# Fitting a nanobody to the phosphatase KdsC

The starting design is a 126-residue nanobody (VHH) whose three binding loops, the CDRs, rest against bacterial 3-deoxy-D-manno-octulosonate 8-phosphate phosphatase KdsC.

Target sequence: MASFHETVEIAKRLKMFLCDVDGVLTDGGIILDGIEGEYKRFDVQDGLGIAMIRQAGLIAGIITGRKSGVVKRRAEELKFDEICQGFFWKEEALEQLLDKHQLRESQIAYIGDDLLDIPVLRRVGLPIAVQNARPEVKASSLYTSSASGGHGAVREIVEWILQLRNQKQEILDHFTKSRE

Starting design: DVQLVESGGGLVQAGGSLRLSCAASGFTFSYSRMYWGRQAPGKGREWVSGIFGRGDDTAYASSVKGRFTISRDNAKNTLYLQMNNLKPEDTALYYCVKAEGAVLFSKISDSYILYWGQGTQVTVSS

Structure prediction before any mutation:
């Protein structure tokens, strides 16, 4: 009861929605062909989830320690506002984003799955774990999705946030209305 | 090693003011959410206030809201609690708290990992 009320207040303050890529937007699998090919599997319904959170007025971004052409392509396709690759120490990306957008830590939601996400999770207003996250990550999070990364976790989390903000029906109506 | 050293407590008349300080070391202070907690004689520990690492946002227990102000000076690794209009029920041992793990601003609990200072006594006489 008290935690629900506080969670609603946190969700209403959010201005930025950030997530890890591997293990969050993907299932964590990286397929290599032994030369230069790198493949990752993304969930299409997570893609509309990003459009939904952006339609609600939040800045959408990713923070990843890896540099990956397939991640860049997917993130650009989904119109992520911030694409932070190559940040092994993810707090460095967080610092840059807070300064760039003049945001407060309380206005950030972050979704992680592994130990390197924990320093960011400890600082943000809404720390979130996916179902497949390490136990330490779940212990550092206020919410754990029932769906796994790469299998609709991001979409579930977006809808959960929109429900807390009392914006879910407005956003659904936007995407389901007939074209002019 | 995490060290939290509180100071500034004392005896004060009801309606008076005190400012508590907590000197922090052994971790990156500016990245850490910090809290004040208290424990009155014969009672359990109670959450008082919390503050984000950059100091932008704060939260207060309803019993102290409007009377207490939490702040931090990240250049000095110091956490503060300004206590105004003190009441006898504010009499307690006050602790500086660093928490790791998901800790709601609305309470301090036996969460994953808590670091507590030694406390500083505040006694409010009627």
């Amino acid at each position: 009861m008290a935690s629900f009320h506080e969670t609603v207040e946190i969700a209403k303050r959010l201005k930025m929605f950030l997530c890890d890529v591997d293990g969050v937007l993907t299932d964590g699998g990286i397929i290599l062909d032994g030369i230069e090919g790198e493949y990752k599997r993304f969930d299409v319904q997570d893609g509309l989830g990003i459009a939904m959170i952006r339609q609600a007025g939040l800045i959408a971004g990713i923070i990843t320690g890896r540099k990956s052409g397939v991640v860049k392509r997917r993130a650009e396709e989904l119109k992520f506002d911030e694409i932070c690759q190559g940040f092994f120490w993810k707090e460095e990306a967080l610092e840059q984003l807070l300064d760039k957008h003049q945001l407060r830590e309380s206005q950030i939601a972050y979704i992680g799955d592994d130990l390197l996400d924990i320093p960011v999770l400890r600082r943000v207003g809404l720390p979130i774990a996916v179902q497949n996250a390490r136990p330490e990550v779940k212990a550092s999070s206020l919410y754990t999705s029932s769906a796994s990364g790469g299998h609709g976790a991001v979409r579930e989390i977006v809808e959960w946030i929109l429900q807390l903000r009392n914006q879910k029906q407005e956003i659904l109506d936007h995407f389901t209305k007939s074209r002019e | 090693d995490v060290q939290l050293v509180e100071s500034g407590g004392g005896l004060v008349q009801a309606g008076g003011s005190l400012r508590l300080s907590c000197a922090a070391s052994g971790f990156t202070f500016s990245y850490s959410r910090m809290y004040w907690g208290r424990q009155a004689p014969g009672k359990g520990r109670e959450w008082v206030s919390g503050i984000f690492g950059r100091g932008d946002d704060t939260a207060y227990a309803s019993s102290v809201k409007g009377r207490f102000t939490i702040s931090r000076d990240n250049a000095k690794n110091t956490l503060y609690l300004q206590m105004n209009n003190l009441k006898p029920e504010d009499t307690a041992l006050y602790y500086c708290v660093k928490a790791e793990g998901a800790v709601l601003f609305s309470k301090i609990s036996d969460s994953y990992i808590l670091y507590w200072g030694q406390g500083t006594q505040v006694t409010v006489s009627s």

Numbering is sequential along each chain, with no antibody scheme applied. CDR1 meets target Glu91, Arg122 and Arg123. CDR2 covers target Arg104 to Ser106 and reaches Glu95 and Asp99. CDR3 touches target Ser3, Glu6, Arg122 and Leu142. Every structure and binding outcome here comes from computation rather than experiment.

## Step 1

Problem: Binder Gly53 hydrogen-bonds through its backbone to target Glu105. Binder Asp57 engages target Arg104 and Ser106, while the binder's own Ser106 bonds to target Glu6. Could you tell me whether p.Gly53Glu/p.Asp57Gln/p.Ser106Tyr loses or gains predicted affinity relative to the start?

Solution: It loses a great deal, and no reliable pose emerges. Placing an acid near target Glu105, removing the Arg104 salt bridge and crowding Glu6 could each contribute.

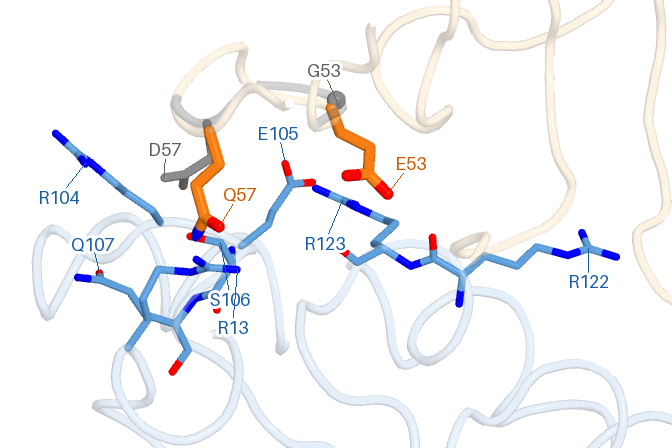
Mutations p.Gly53Glu/p.Asp57Gln are overlaid on the earlier pose, with old side chains gray, new ones orange, and target residues, including Arg104, Glu105 and Ser106, blue. Throughout, dashed lines are the polar contacts of just the one model drawn; only those that persist from model to model count as bonds in the text.

## Step 2

Problem: Binder Phe52 lies against target Glu105, Ser106 and Gly125. Up, down or flat: where does p.Phe52Ala send predicted binding?

Solution: Sharply down. The binder cannot be placed with confidence, probably because a methyl group cannot cover the surface that the ring does.

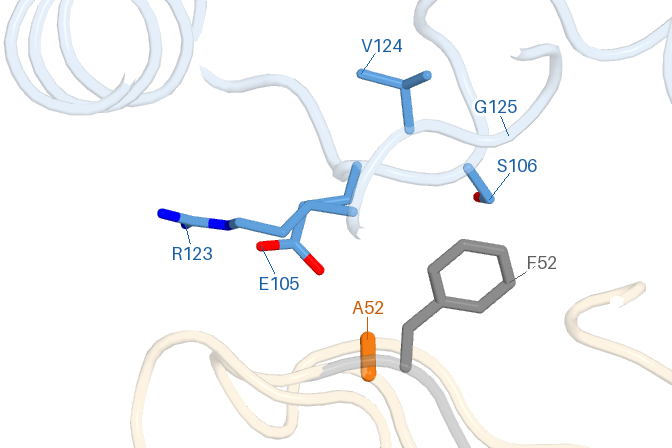
Mutation p.Phe52Ala is shown beside target Glu105, Ser106 and Gly125.

## Step 3

Problem: Binder Gly53 offers target Glu105 only a backbone hydrogen bond. Say whether p.Gly53Ser hurts or helps modelled binding.

Solution: It helps, and this variant becomes the current lead. Serine keeps the backbone bond and adds hydrogen bonds to target Glu105 and Arg123. Its small hydroxyl seems to suit this charged spot.

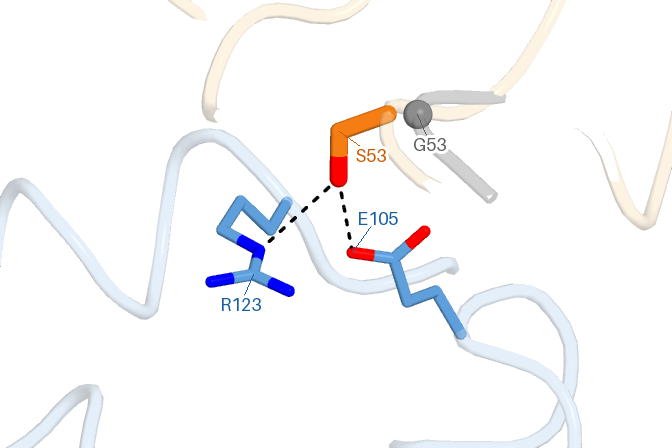
Mutation p.Gly53Ser is shown with target Glu105 and Arg123.

## Step 4

Problem: Binder Arg33 touches target Arg122 to Val124, binder Phe52 covers target Glu105, Ser106, Arg123 and Gly125, and binder Ser53 bonds to target Glu105 and Arg123. What happens with p.Arg33Tyr/p.Phe52Tyr/p.Ser53Tyr?

Solution: Binding is predicted to deteriorate severely. There is no dependable pose to inspect, though three tyrosines may overcrowd this patch.

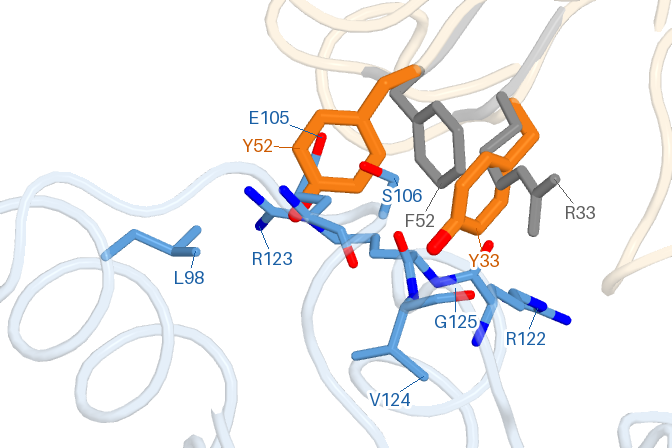
Mutations p.Arg33Tyr/p.Phe52Tyr are overlaid on the earlier pose near target Glu105, Arg122 and Arg123.

## Step 5

Problem: Binder Phe52 rests on target Glu105, Ser106, Arg123 and Gly125, and binder Gly101 grazes target Ser140. Does p.Phe52Tyr/p.Gly101Arg lose or gain affinity relative to the current lead?

Solution: It loses much predicted affinity. Tyrosine keeps the ring's contacts except Arg123, and arginine meets target Ala139 and Ser140. Binder Ala102 and Ser106 lose their packing against target Leu142 and Ala2, respectively. Arginine may displace CDR3, but this step cannot separate the mutations.

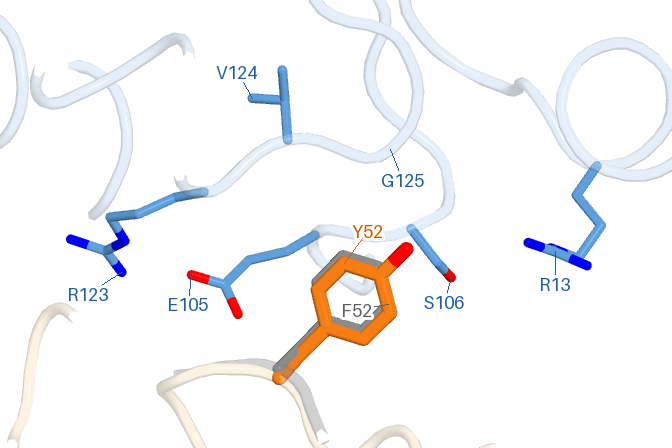
Mutation p.Phe52Tyr is shown with target Glu105, Ser106, Arg123 and Gly125.

## Step 6

Problem: Binder Ser32 has no lasting contact, Phe52 sits as before, and Lys107 only brushes target Ser3. Is predicted binding up, down or flat with p.Ser32Tyr/p.Phe52Tyr/p.Lys107Glu?

Solution: Up, and all three mutations enter the current lead. Binder Tyr32 lies against target Arg122 and hydrogen-bonds to it, and binder Tyr31 and Arg33 also gain bonds there. Binder Tyr52 keeps most of the ring's contacts, while Glu107 stays peripheral. The network around Arg122 is a plausible cause, although no mutation is tested alone.

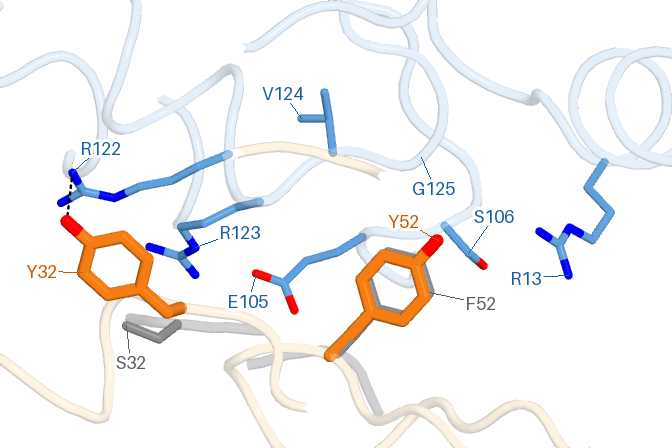
Mutations p.Ser32Tyr/p.Phe52Tyr are shown with target Glu105, Ser106 and Arg122.

## Step 7

Problem: Binder Gly101 skims target Ser140, and binder Ser109 has no regular partner. Say whether p.Gly101Arg/p.Ser109Pro hurts or helps computed binding.

Solution: It hurts. Arginine again reaches target Ala139 and Ser140, and proline makes no lasting contact. These contacts do not explain the loss, but both mutations could restrict the loop's backbone.

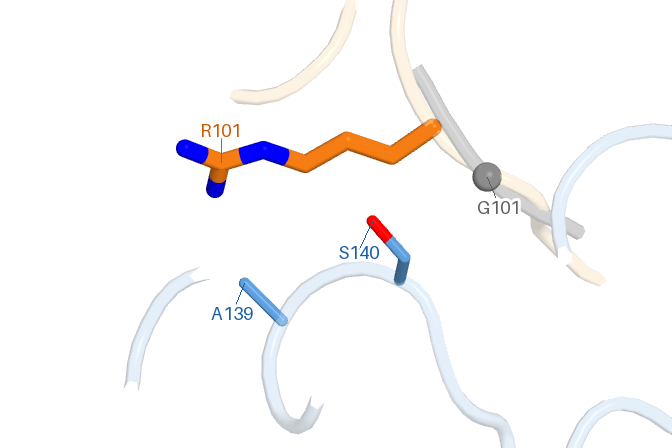
Mutation p.Gly101Arg is shown beside target Ala139 and Ser140.

## Step 8

Problem: Binder Tyr31 has packing and a backbone bond with target Arg122. Binder Gly101 grazes target Ser140, and binder Ala102 touches target Pro127 and Leu142. What happens with p.Tyr31Ser/p.Gly101Arg/p.Ala102Val?

Solution: Binding is expected to deteriorate. Serine keeps only the backbone bond, arginine touches target Ala139, and valine adds contact with target Arg122, whose backbone loses its bond to binder Arg33. Recurring losses with binder Arg101 make it a suspect, without proof.

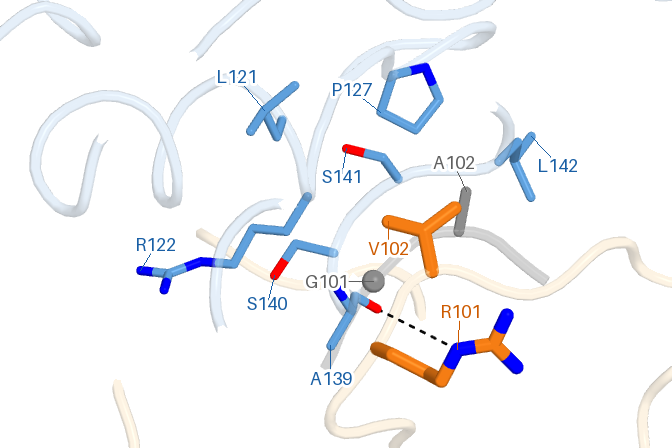
Mutations p.Gly101Arg/p.Ala102Val are shown with target Arg122, Pro127, Ala139 and Leu142.

## Step 9

Problem: Binder Tyr31 still contacts target Arg122, and binder Asp56 lies near target Glu105. Please tell me whether p.Tyr31Ser/p.Asp56Gly loses or gains affinity.

Solution: It gains predicted affinity and becomes the current lead. Serine retains the backbone bond to Arg122, glycine has no steady partner, and binder Ser53 settles against target Arg123. Relief of repulsion between the two acids is a likely reason, though the serine may contribute.

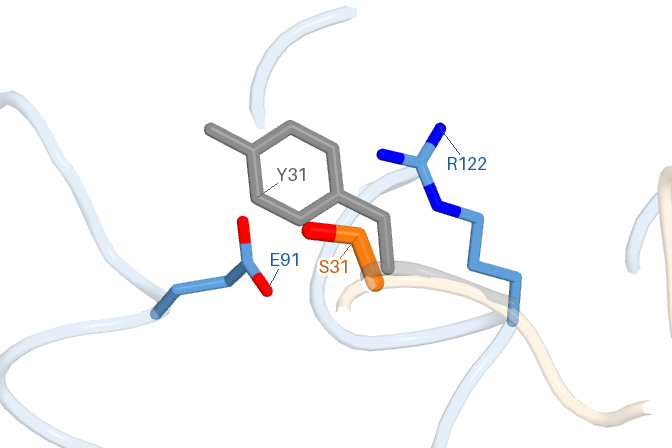
Mutation p.Tyr31Ser is shown with target Glu91 and Arg122.

## Step 10

Problem: Binder Tyr32 bonds to target Arg122, binder Arg54 forms salt bridges with target Glu95 and Asp99, and binder Ala102 touches target Pro127 and Leu142. Up, down or flat: how does p.Tyr32Gln/p.Arg54Lys/p.Ala102Phe affect modelled binding?

Solution: Far down. Glutamine touches Arg122 without the hydrogen bond, and lysine makes neither salt bridge despite its positive charge. Phenylalanine adds contacts along target Ala139 to Ser141, which apparently do not compensate.

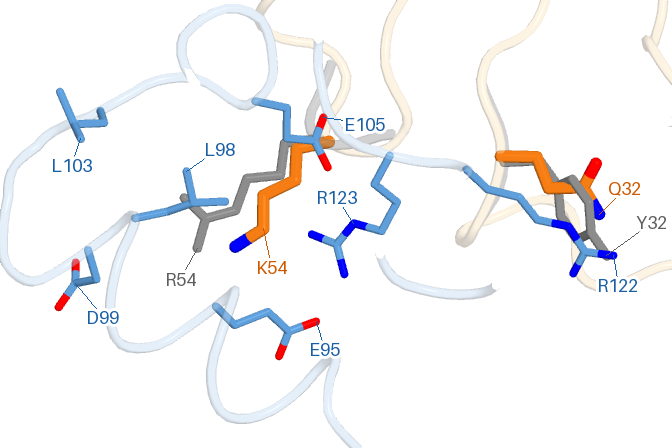
Mutations p.Tyr32Gln/p.Arg54Lys are shown with target Glu95, Asp99 and Arg122.

## Step 11

Problem: Binder Tyr32 leans on and bonds to target Arg122, while binder Gly101 scarcely reaches target Ser140. Say whether p.Tyr32Asp/p.Gly101Leu hurts or helps predicted binding.

Solution: It hurts greatly. Aspartate hardly contacts Arg122, suggesting that opposite charge cannot replace the ring's reach. Leucine meets target Ala139, while CDR3 loses contact with target Pro127 and a bond to Ser3. Either mutation could be responsible.

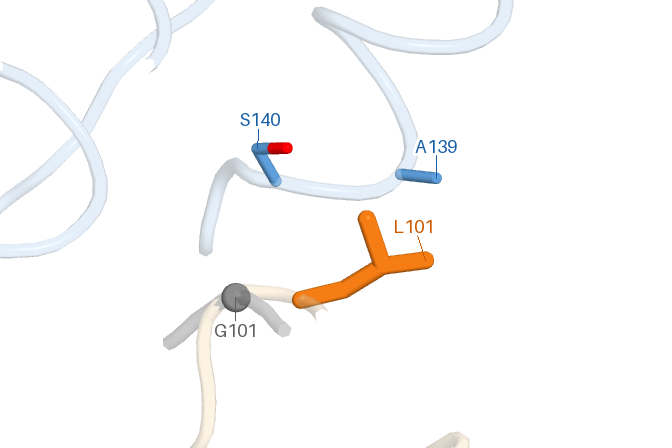
Mutation p.Gly101Leu is shown beside target Ala139 and Ser140.

## Step 12

Problem: Besides bridging to target Glu95 and Asp99, binder Arg54 lies against target Leu98 and Glu105, bonding to the latter through its backbone. What happens with p.Arg54Pro?

Solution: Computed binding deteriorates steeply. Proline touches only target Arg123, and binder Ser53 also loses its backbone bond to Glu105. Lacking both a charge and a backbone NH, proline probably undoes two kinds of anchoring at once.

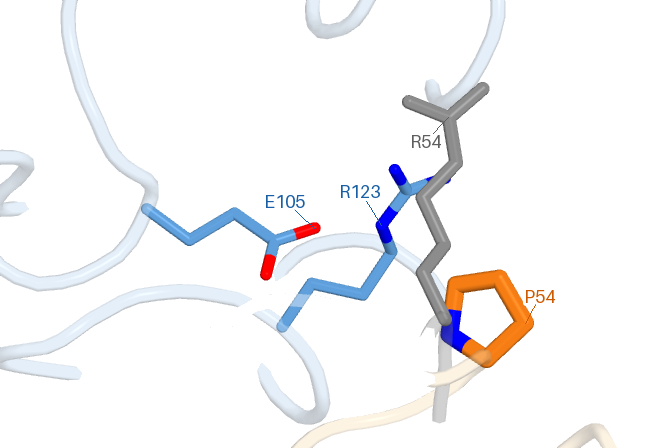
Mutation p.Arg54Pro is shown near target Glu105 and Arg123, with the old binder overlaid on the new pose.

## Step 13

Problem: Binder Val103 only brushes target Glu6 and Leu142. Would you tell me whether p.Val103Leu loses or gains affinity relative to the current lead?

Solution: It loses predicted affinity. Leucine finds no steady partner, binder Ala102 trades target Pro127 for Ala139 to Ser141, and binder Ser106 loses contacts with target Ala2 and Ser3. Valine, branched close to the backbone, may help position its neighbours.

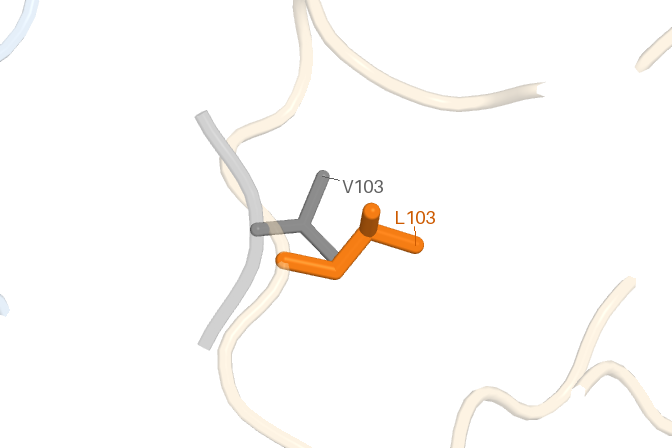
Mutation p.Val103Leu is shown with no target residue near enough to draw.

## Step 14

Problem: Binder Ser106 touches target Ala2 and hydrogen-bonds to target Glu6 and the Ser3 backbone. Does p.Ser106Arg leave predicted binding up, down or flat?

Solution: Far down. Arginine rests against Glu6 but makes none of those bonds. The start of this target helix apparently suits a compact hydroxyl better than a long, charged side chain.

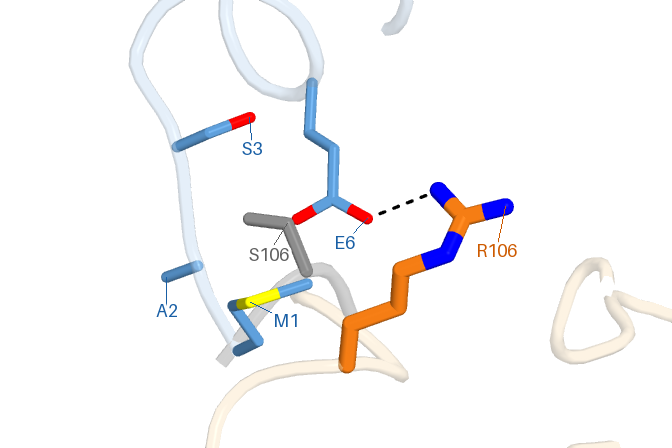
Mutation p.Ser106Arg is shown with target Met1, Ala2, Ser3 and Glu6.

## Step 15

Problem: Binder Phe105 bonds through its backbone to target Glu6. Say whether p.Phe105Thr hurts or helps modelled binding.

Solution: It hurts badly. Threonine touches Glu6 without that bond, and binder Leu104 loses its packing against target Ser3, Glu6 and Leu142. The phenyl ring may therefore support the loop's shape.

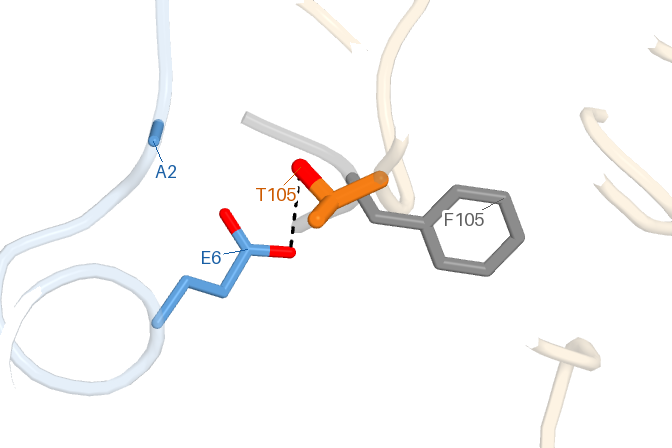
Mutation p.Phe105Thr is shown with target Ala2 and Glu6.

## What KdsC wants from a binder

The best design comes from step 9 and carries p.Tyr31Ser/p.Ser32Tyr/p.Phe52Tyr/p.Gly53Ser/p.Asp56Gly/p.Lys107Glu. Its predicted binding is far better than the start's, and its interface is modelled with confidence.

Final design: DVQLVESGGGLVQAGGSLRLSCAASGFTFSSYRMYWGRQAPGKGREWVSGIYSRGGDTAYASSVKGRFTISRDNAKNTLYLQMNNLKPEDTALYYCVKAEGAVLFSEISDSYILYWGQGTQVTVSS

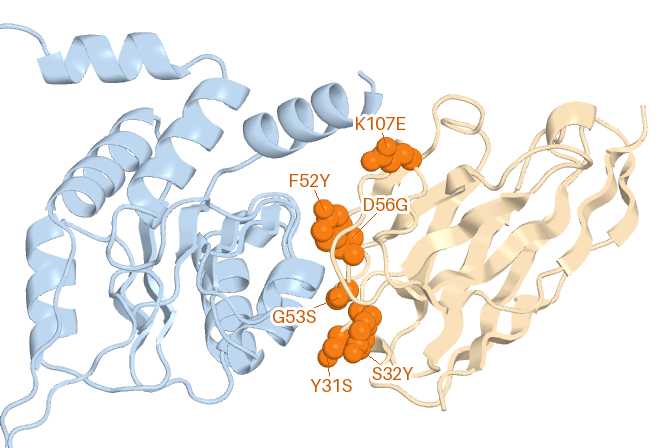
The final complex shows the target in pale blue and the binder in pale orange, with side chains that differ from the start as orange spheres.

In CDR1, the predictions favor Tyr32 against target Arg122, while position 31 can keep its backbone bond without a ring. In CDR2, they favor an aromatic residue at 52, serine at 53 beside target Glu105 and Arg123, and arginine at 54 to reach target Glu95 and Asp99. Binder Asp57 keeps its pairing with target Arg104, whereas an acid at binder position 56 seems best avoided.

In CDR3, they favor retaining Gly101 and Ala102, although these change only alongside other mutations. Binder Val103 and Phe105 appear to shape the loop so that hydrophobic Leu104 meets target Leu142 and the binder's small, polar Ser106 bonds to target Ser3 and Glu6. The predictions discourage bulk at binder positions 101 and 106, and new contacts that come at the cost of existing hydrogen bonds and salt bridges.